# Side-chain changes in an antibody Fv against a small bacterial protein

The target was an unannotated bacterial protein, possibly one domain of a longer chain.

Target sequence: MKVVIDKERCMMAGECCYNHPWLFAFGEDDYPEVLVSELTTEQQRKEARQSIQVCPSGAISIIE

Starting Fv: VH: EVQLQQPGPVLVKPGASVRMSCKASGYTFTKYLMNWVKQSHGKSLEWIGIIGIKKGNAKYNQKFKGKATLTVDTSSSTAYMELNSLTSEDSAVYYCTRFSKYGKGAKVIDYWGQGTSVTVSS VL: DVVLTQTPLSLPVNIGDQASISCKSTKSFASEGYVVFFDWYLQKPGQSPQLLIYLVSKRYSGVPDRFSGSGSGTDFTLKISRVEAEDLGVYYCFQEHTPFTFGSGTKLEIK

Folding the sequences together gives this model.
């Protein structure tokens, strides 16, 4: 399971970084970047799925 | 002291373009984001867009796509906004605003420029 | 799109009165347990807006404790416990969850 950010949809608001700082941080281009390349625990997967609902622009998705 | 210095009033003709500056001082320019906000005479505030200083990535309110263009010059600590195809509806005060980051804290608009008044008249 | 509607539009007061300003959103922002990015600004006559309250209820540096913010879901409130002359101006609520949106504004003025 991997989390991806659609930079065309992302408004750089940083809400995901604030709510899930273990998974997202601001990168060098001022967009959130994903810190974990592959989700390996059930707790990580649960929180990643929740992060989709936190993003108001729908910029966060999951690749199974 | 954080300052966002904007030029004084400008008078422009319909159909023209205007480019206004926002010179930042008193902080590390690249650590923040910059918003632009429109205030029509006697009306509420409207968010135009936000620009990331490091790479110049800009995002716009859909209402202002095609009307406004945001850029930055990190060497001079200056953000810019250009408005094209001006009409009387574009007559307003335009603010640049600093968008603060606090580690895991809130992102807020914490400082405002004094605003640039744009008057579009024939 | 989200609309922030403030009531009242105009709030005449005497110095020393308590004032209360409501801001209602067309959408609820965050689910339980998540941060709500909701702020209040004051624009004094002839000045740029200035930040008063962020994160619903936190006072910005230098803001007197007579200002308090509260709310959740779609309903948010700014209160001033004892209005002073320097509090006069237009108050705006603001949200940072969707395309950033200002409220309609509430003018605080002397009766």
């Amino acid at each position: 399971m991997k989390v991806v950010i659609d930079k065309e949809r992302c408004m750089m608001a940083g809400e995901c970084c604030y709510n899930h700082p273990w998974l997202f941080a601001f990168g060098e281009d001022d967009y959130p970047e994903v810190l974990v390349s592959e989700l390996t625990t059930e707790q990580q997967r649960k929180e990643a799925r929740q992060s989709i609902q936190v993003c108001p622009s729908g910029a966060i998705s999951i690749i199974e | 002291e954080v300052q966002l210095q904007q030029p004084g009033p400008v008078l422009v003709k319909p159909g023209a373009s205007v480019r206004m500056s926002c010179k930042a001082s008193g902080y590390t320019f690249t650590k923040y984001l910059m918003n632009w906000v429109k205030q029509s005479h006697g009306k509420s505030l409207e968010w135009i867009g936000i620009i990331g200083i490091k790479k110049g990535n800009a995002k716009y309110n859909q209402k202002f796509k095609g009307k406004a263009t945001l850029t930055v010059d990190t060497s001079s600590s200056t953000a810019y906004m250009e408005l094209n195809s001006l009409t009387s509806e574009d007559s307003a005060v335009y603010y640049c605003t600093r968008f603060s980051k606090y580690g895991k804290g809130a992102k807020v608009i914490d400082y405002w420029g004094q605003g640039t008044s744009v008057t579009v008249s024939s | 799109d989200v609309v922030l509607t403030q009531t009242p539009l105009s709030l005449p007061v005497n110095i020393g009165d308590q004032a209360s300003i409501s801001c209602k959103s067309t959408k609820s922002f965050a689910s339980e347990g998540y941060v709500v990015f909701f702020d209040w600004y004051l624009q004094k006559p002839g000045q740029s807006p200035q930040l008063l309250i962020y994160l619903v209820s936190k006072r910005y540096s230098g803001v007197p404790d007579r200002f308090s913010g509260s709310g959740s879901g779609t309903d948010f409130t700014l209160k001033i416990s004892r209005v002073e002359a320097e509090d006069l101006g237009v108050y705006y609520c603001f949200q940072e969850h969707t395309p950033f949106t200002f409220g309609s504004g509430t003018k605080l003025e002397i009766k």

The site included a loop carrying M11 to G14, helical residues E15, Y18, N19 and V54, and an acidic stretch from E28 to D30. Target residues have no prefix, while the binder's heavy and light chains are marked H: and L: and numbered sequentially. Every structure and outcome here came from computation, not laboratory measurement. Each candidate was built on the baseline, the best design up to that point.

## H:K59F, L:F37E and L:L55A

H:K59 hydrogen-bonded to the K7 and E8 backbone and lay against M11, M12 and Y31. L:F37 contacted E15 and Y18, while L:L55 grazed Y18. The candidate was predicted to underperform the baseline. No reliable pose emerged, and the three changes could not be judged separately.

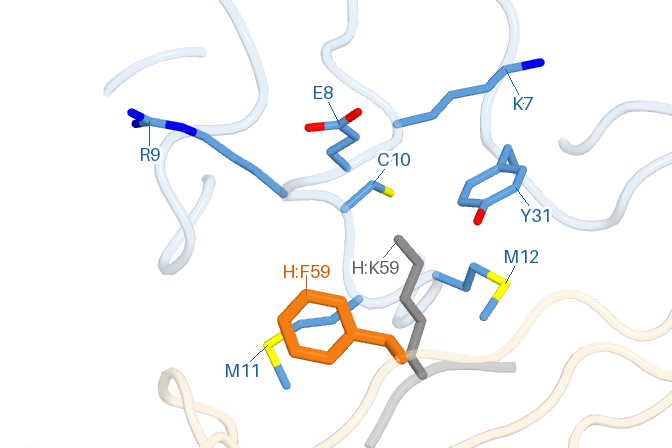
H:K59F near K7, E8, M11, M12 and Y31, with the old side chain gray, the new one orange and target residues blue. Each close-up shows one of several predicted models, with close polar atoms joined by dashes; the description keeps to bonds found in a majority of the models.

## H:I50D, H:K54N and L:L55F

H:I50 brushed M11 and M12, and L:L55 brushed Y18. H:K54 rested against E28 and D30, with a backbone hydrogen bond to D30. Predicted affinity fell far below the baseline's. The binding geometry was uncertain, but adding an acid and removing a lysine may have suited this acidic region poorly.

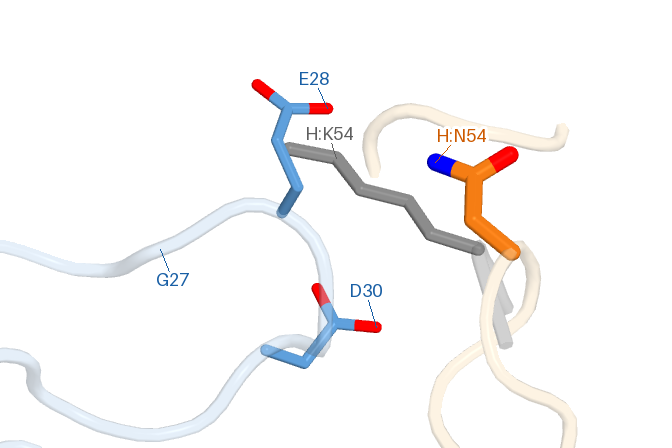
H:K54N overlaid on the earlier pose, beside G27, E28 and D30.

## L:E96T

L:E96, in CDR-L3, only skimmed A13. Against the target, the threonine form was predicted to perform better, and it became the baseline. L:T96 settled against A13 and hydrogen-bonded to E15, while H:A106 and L:L55 gained contact with Y18. Removing a negative charge near E15 probably relieved repulsion.

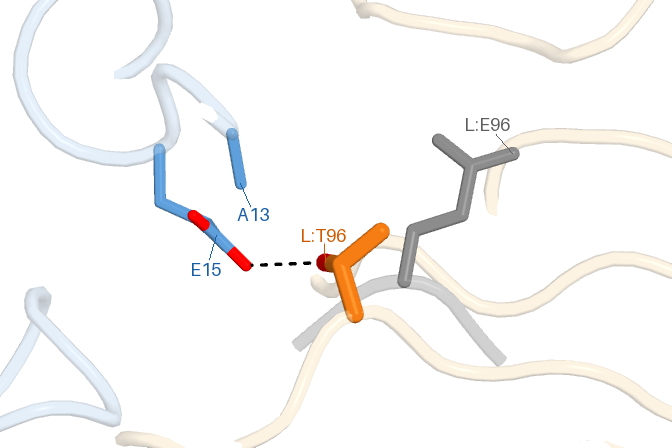
L:E96T with A13 and E15.

## H:G105S

H:G105, in CDR-H3, lay at the fringe of Y18. The candidate was modelled as performing like the baseline and was not kept. Serine found no lasting partner, suggesting that this position contributed little directly.

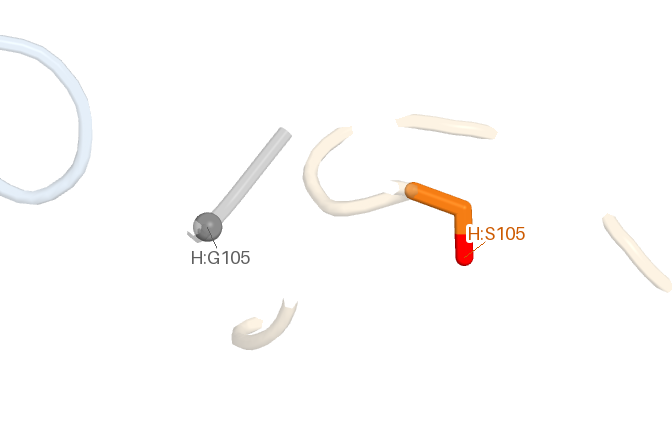
H:G105S with the old binder overlaid on the new pose and no target residue close enough to draw.

## H:G52Y, H:K54N and L:V35N

H:G52 lightly touched M12 and D30, as H:K54 now did E28 and D30. L:V35 contacted Y18 and made a backbone hydrogen bond to N19. Computed affinity was far lower than the baseline's. The model could not place the binder confidently; tyrosine may have crowded the glycine's space, although no change was isolated.

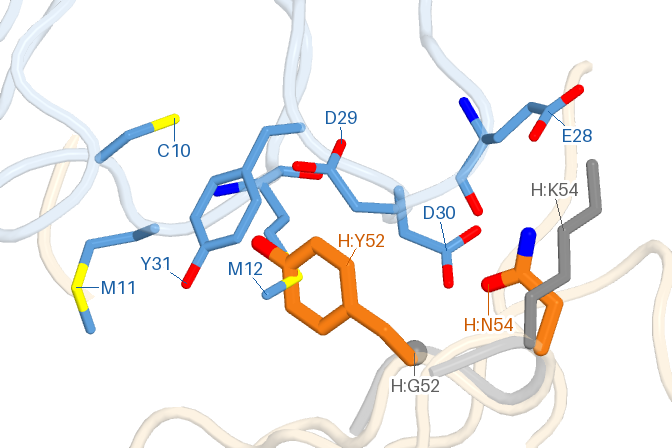
H:G52Y and H:K54N overlaid on the earlier pose, near M12 and E28 to Y31.

## L:Y34K

L:Y34, in CDR-L1, lay across N19, H20 and V54 and hydrogen-bonded to Q50. The lysine form was predicted to perform worse than the baseline. It retained only a glancing contact with N19, probably because a flexible chain could not replace the ring's broad surface.

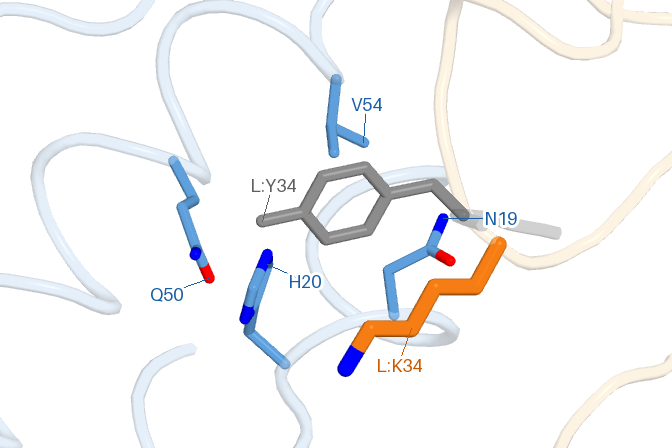
L:Y34K with N19, H20, Q50 and V54.

## L:T96V

L:T96 contacted A13 and hydrogen-bonded to E15. With valine, the prediction matched the baseline, so threonine stayed. Valine kept the A13 contact without the hydrogen bond, and the L:F37 backbone bonded to E15. A small, uncharged side chain apparently mattered more than the hydroxyl.

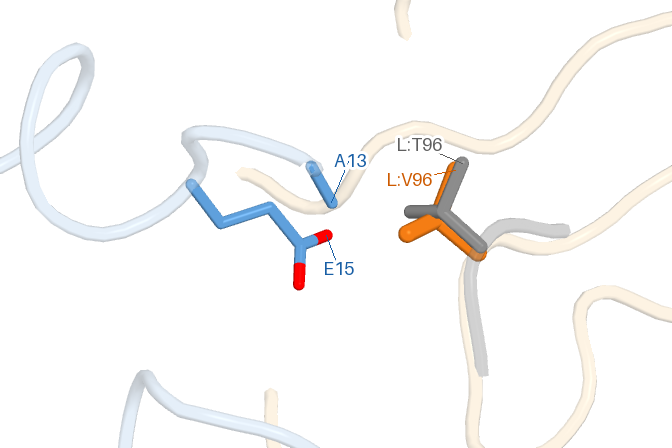
L:T96V with A13 and E15.

## L:Y34N

This change put a short amide in place of the tyrosine spanning N19, H20, Q50 and V54. Expected affinity was lower than the baseline's. Asparagine kept only the V54 contact, suggesting that polarity could not make up for lost size and reach.

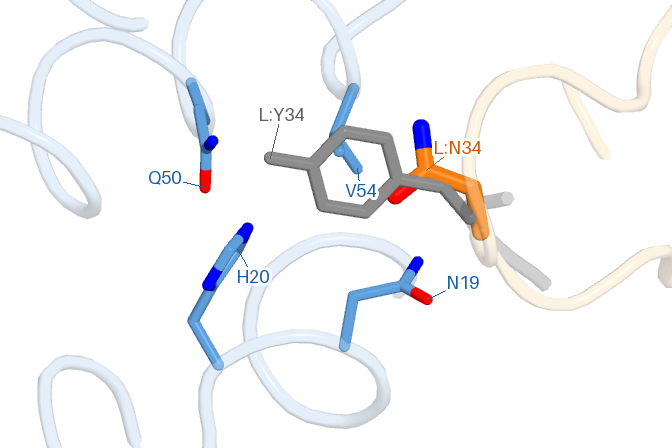
L:Y34N with N19, H20, Q50 and V54.

## L:F37H

L:F37 covered G14, E15 and Y18. The histidine form was predicted to be on a par with the baseline and was not adopted. Histidine merely grazed E15, but L:T98 gained a hydrogen bond to the P56 backbone, which may have offset the loss.

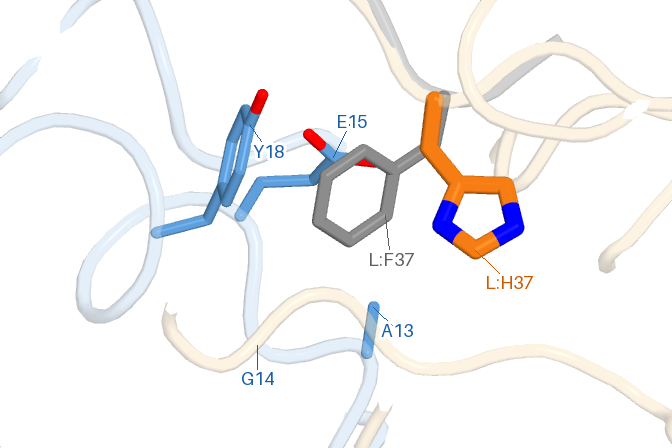
L:F37H with A13, G14, E15 and Y18.

## L:Y34G, L:T96A and L:T98A

L:Y34 spanned N19, H20, Q50 and V54, and L:T96 engaged A13 and E15. L:T98 sat loosely by M11, P56 and S57. The candidate underperformed the baseline in the prediction. L:G34 and L:A96 hardly reached the target, while L:A98 contacted M11. Losing the tyrosine was a plausible cause, given the single changes there.

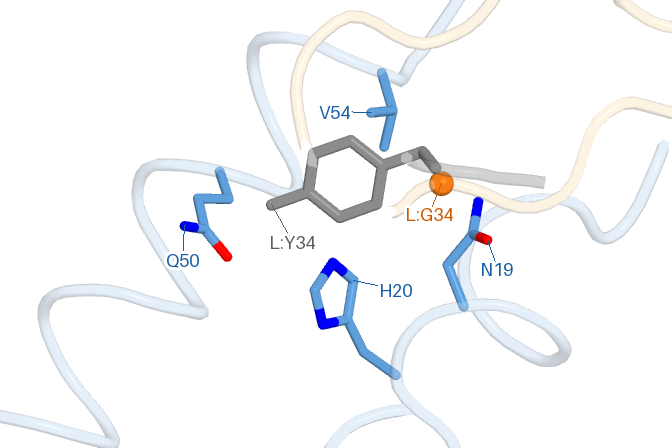
L:Y34G with N19, H20, Q50 and V54.

## H:K59W

H:K59, in CDR-H2, reached past M11, M12 and Y31 to bond with the K7 and E8 backbone. Predicted affinity dropped below the baseline's, and no dependable pose was found. Like the earlier phenylalanine, tryptophan probably could not mimic a slender chain tipped with a hydrogen-bond donor.

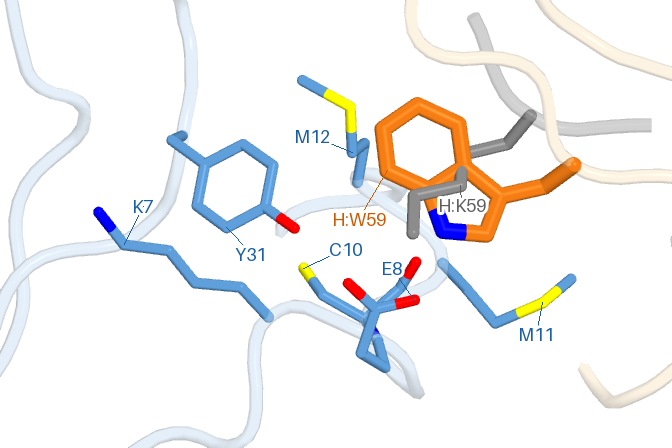
H:K59W with K7, E8, M11, M12 and Y31.

## H:G52E

H:G52 sat just within reach of M12 and D30. The glutamate form was computed to perform worse than the baseline, with its placement unresolved. Together with the tyrosine candidate, this suggested little room for a side chain, and D30 may also have repelled the acid.

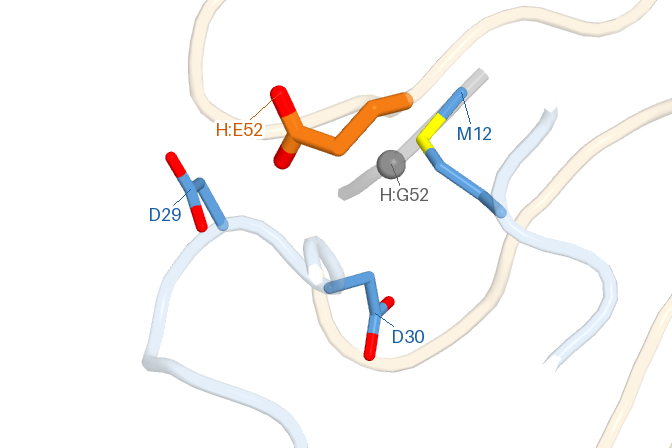
H:G52E with M12, D29 and D30.

## H:K107R

H:K107, in CDR-H3, lay against A13 and F26. The candidate was predicted to outperform the baseline and replaced it. Arginine kept both contacts, formed a salt bridge with D30, and hydrogen-bonded to the M12 and D30 backbone, while its own backbone bonded to that of A13. Its guanidinium group probably helped by serving several acceptors at once.

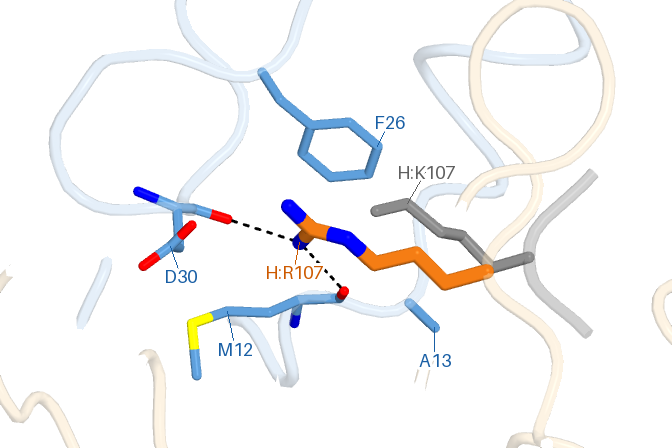
H:K107R with M12, A13, F26 and D30.

## L:F29Y

L:F29, in CDR-L1, rested on P56. Modelled affinity was about the same as the baseline's, so phenylalanine remained. Tyrosine kept P56, reached V54 and hydrogen-bonded to E15. These extra contacts did not explain the level result.

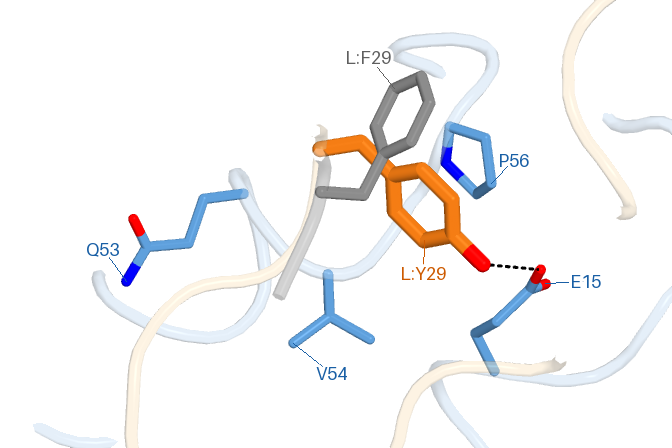
L:F29Y with E15, Q53, V54 and P56.

## H:R107F

H:R107 linked M12, A13, F26 and D30. The phenylalanine form was predicted to perform far worse than the baseline. The ring contacted G14, Y18 and F26, but arginine's polar bonds disappeared, as did the L:Y34 bond to Q50. Nonpolar contact apparently could not substitute for a long, positive side chain here.

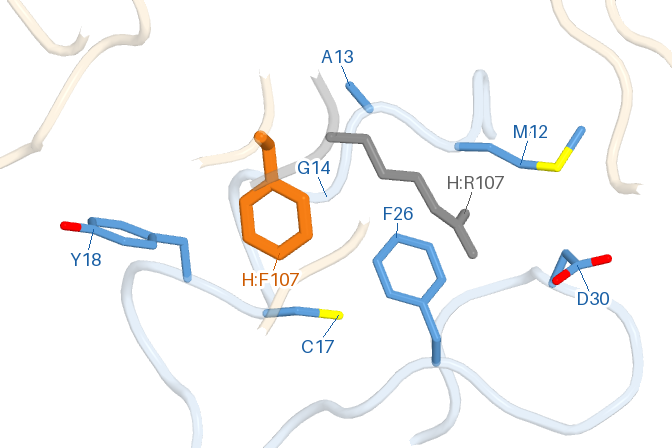
H:R107F with M12, A13, G14, Y18, F26 and D30.

## H:A58T, H:K101L and L:T98E

H:A58 had no stable target contact, H:K101 lay against F26, and L:T98 touched S57. The candidate was predicted to outperform the baseline, and all three changes were carried forward. H:T58 brushed M12, H:L101 kept F26, and L:E98 contacted both M11 and S57. Leucine may have suited the aromatic F26, but no change could be credited alone. H:R107 lost its salt bridge and its bonds to the M12 and D30 backbone, so these were apparently dispensable in this design.

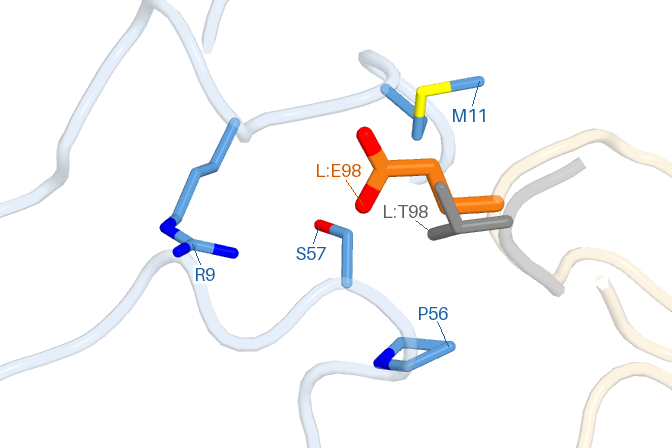
L:T98E with R9, M11, P56 and S57.

## H:R107E, L:K27M and L:V35L

H:R107 now contacted A13 and F26, and L:K27 skimmed P56. L:V35 touched Y18 and bonded to N19 through its backbone. Expected affinity was far below the baseline's, and no trustworthy pose resulted. Reversing the charge near D30 was a plausible cause, although the other changes may have contributed.

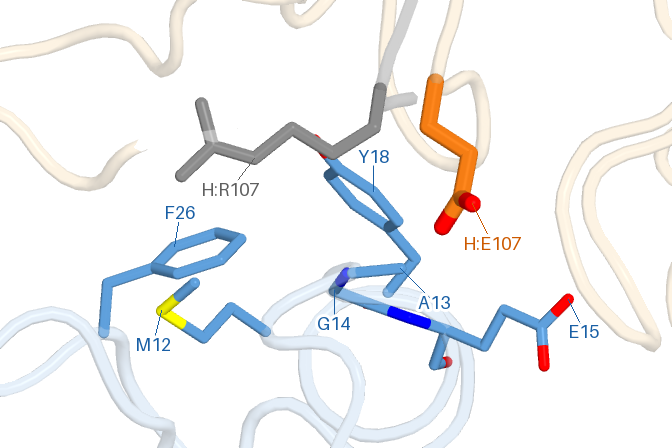
H:R107E with M12, A13, G14, E15, Y18 and F26.

## The final design

The best design combined L:E96T, H:K107R, H:A58T, H:K101L and L:T98E. It was predicted to be far better than the starting Fv, with moderate confidence in its interface.

Final Fv: VH: EVQLQQPGPVLVKPGASVRMSCKASGYTFTKYLMNWVKQSHGKSLEWIGIIGIKKGNTKYNQKFKGKATLTVDTSSSTAYMELNSLTSEDSAVYYCTRFSLYGKGARVIDYWGQGTSVTVSS VL: DVVLTQTPLSLPVNIGDQASISCKSTKSFASEGYVVFFDWYLQKPGQSPQLLIYLVSKRYSGVPDRFSGSGSGTDFTLKISRVEAEDLGVYYCFQTHEPFTFGSGTKLEIK

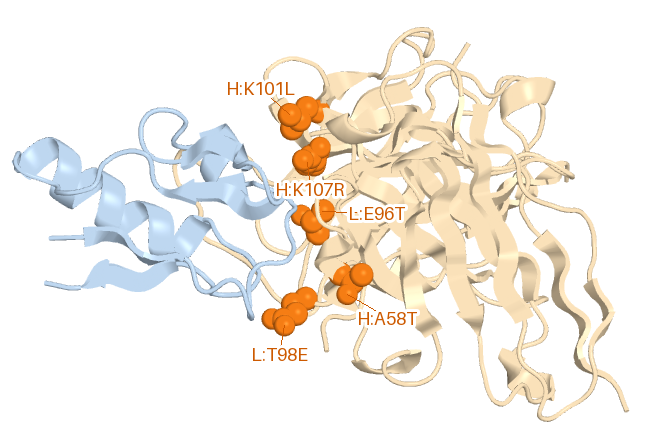
The final complex, with the target pale blue, the binder pale orange and side chains that differ from the start as orange spheres.

## What this target wants from a binder

The predictions favored tyrosine at L:34, spanning N19, H20, Q50 and V54, and lysine at H:59, reaching the K7 and E8 backbone. They preferred arginine at H:107, beside A13, F26 and D30, and a small, uncharged threonine or valine at L:96, near A13 and E15. Glycine appeared to suit H:52. H:T58, H:L101 and L:E98 were supported only as a set, and H:K54 and L:V35 contacted the target but were never changed alone.

Serine at H:105, tyrosine at L:29 and histidine at L:37 were tolerated without predicted gain. The predictions argued against acids at H:52 or L:96, close to the target's own carboxylates, against aromatic rings at H:59 or H:107, and against giving up the tyrosine ring at L:34.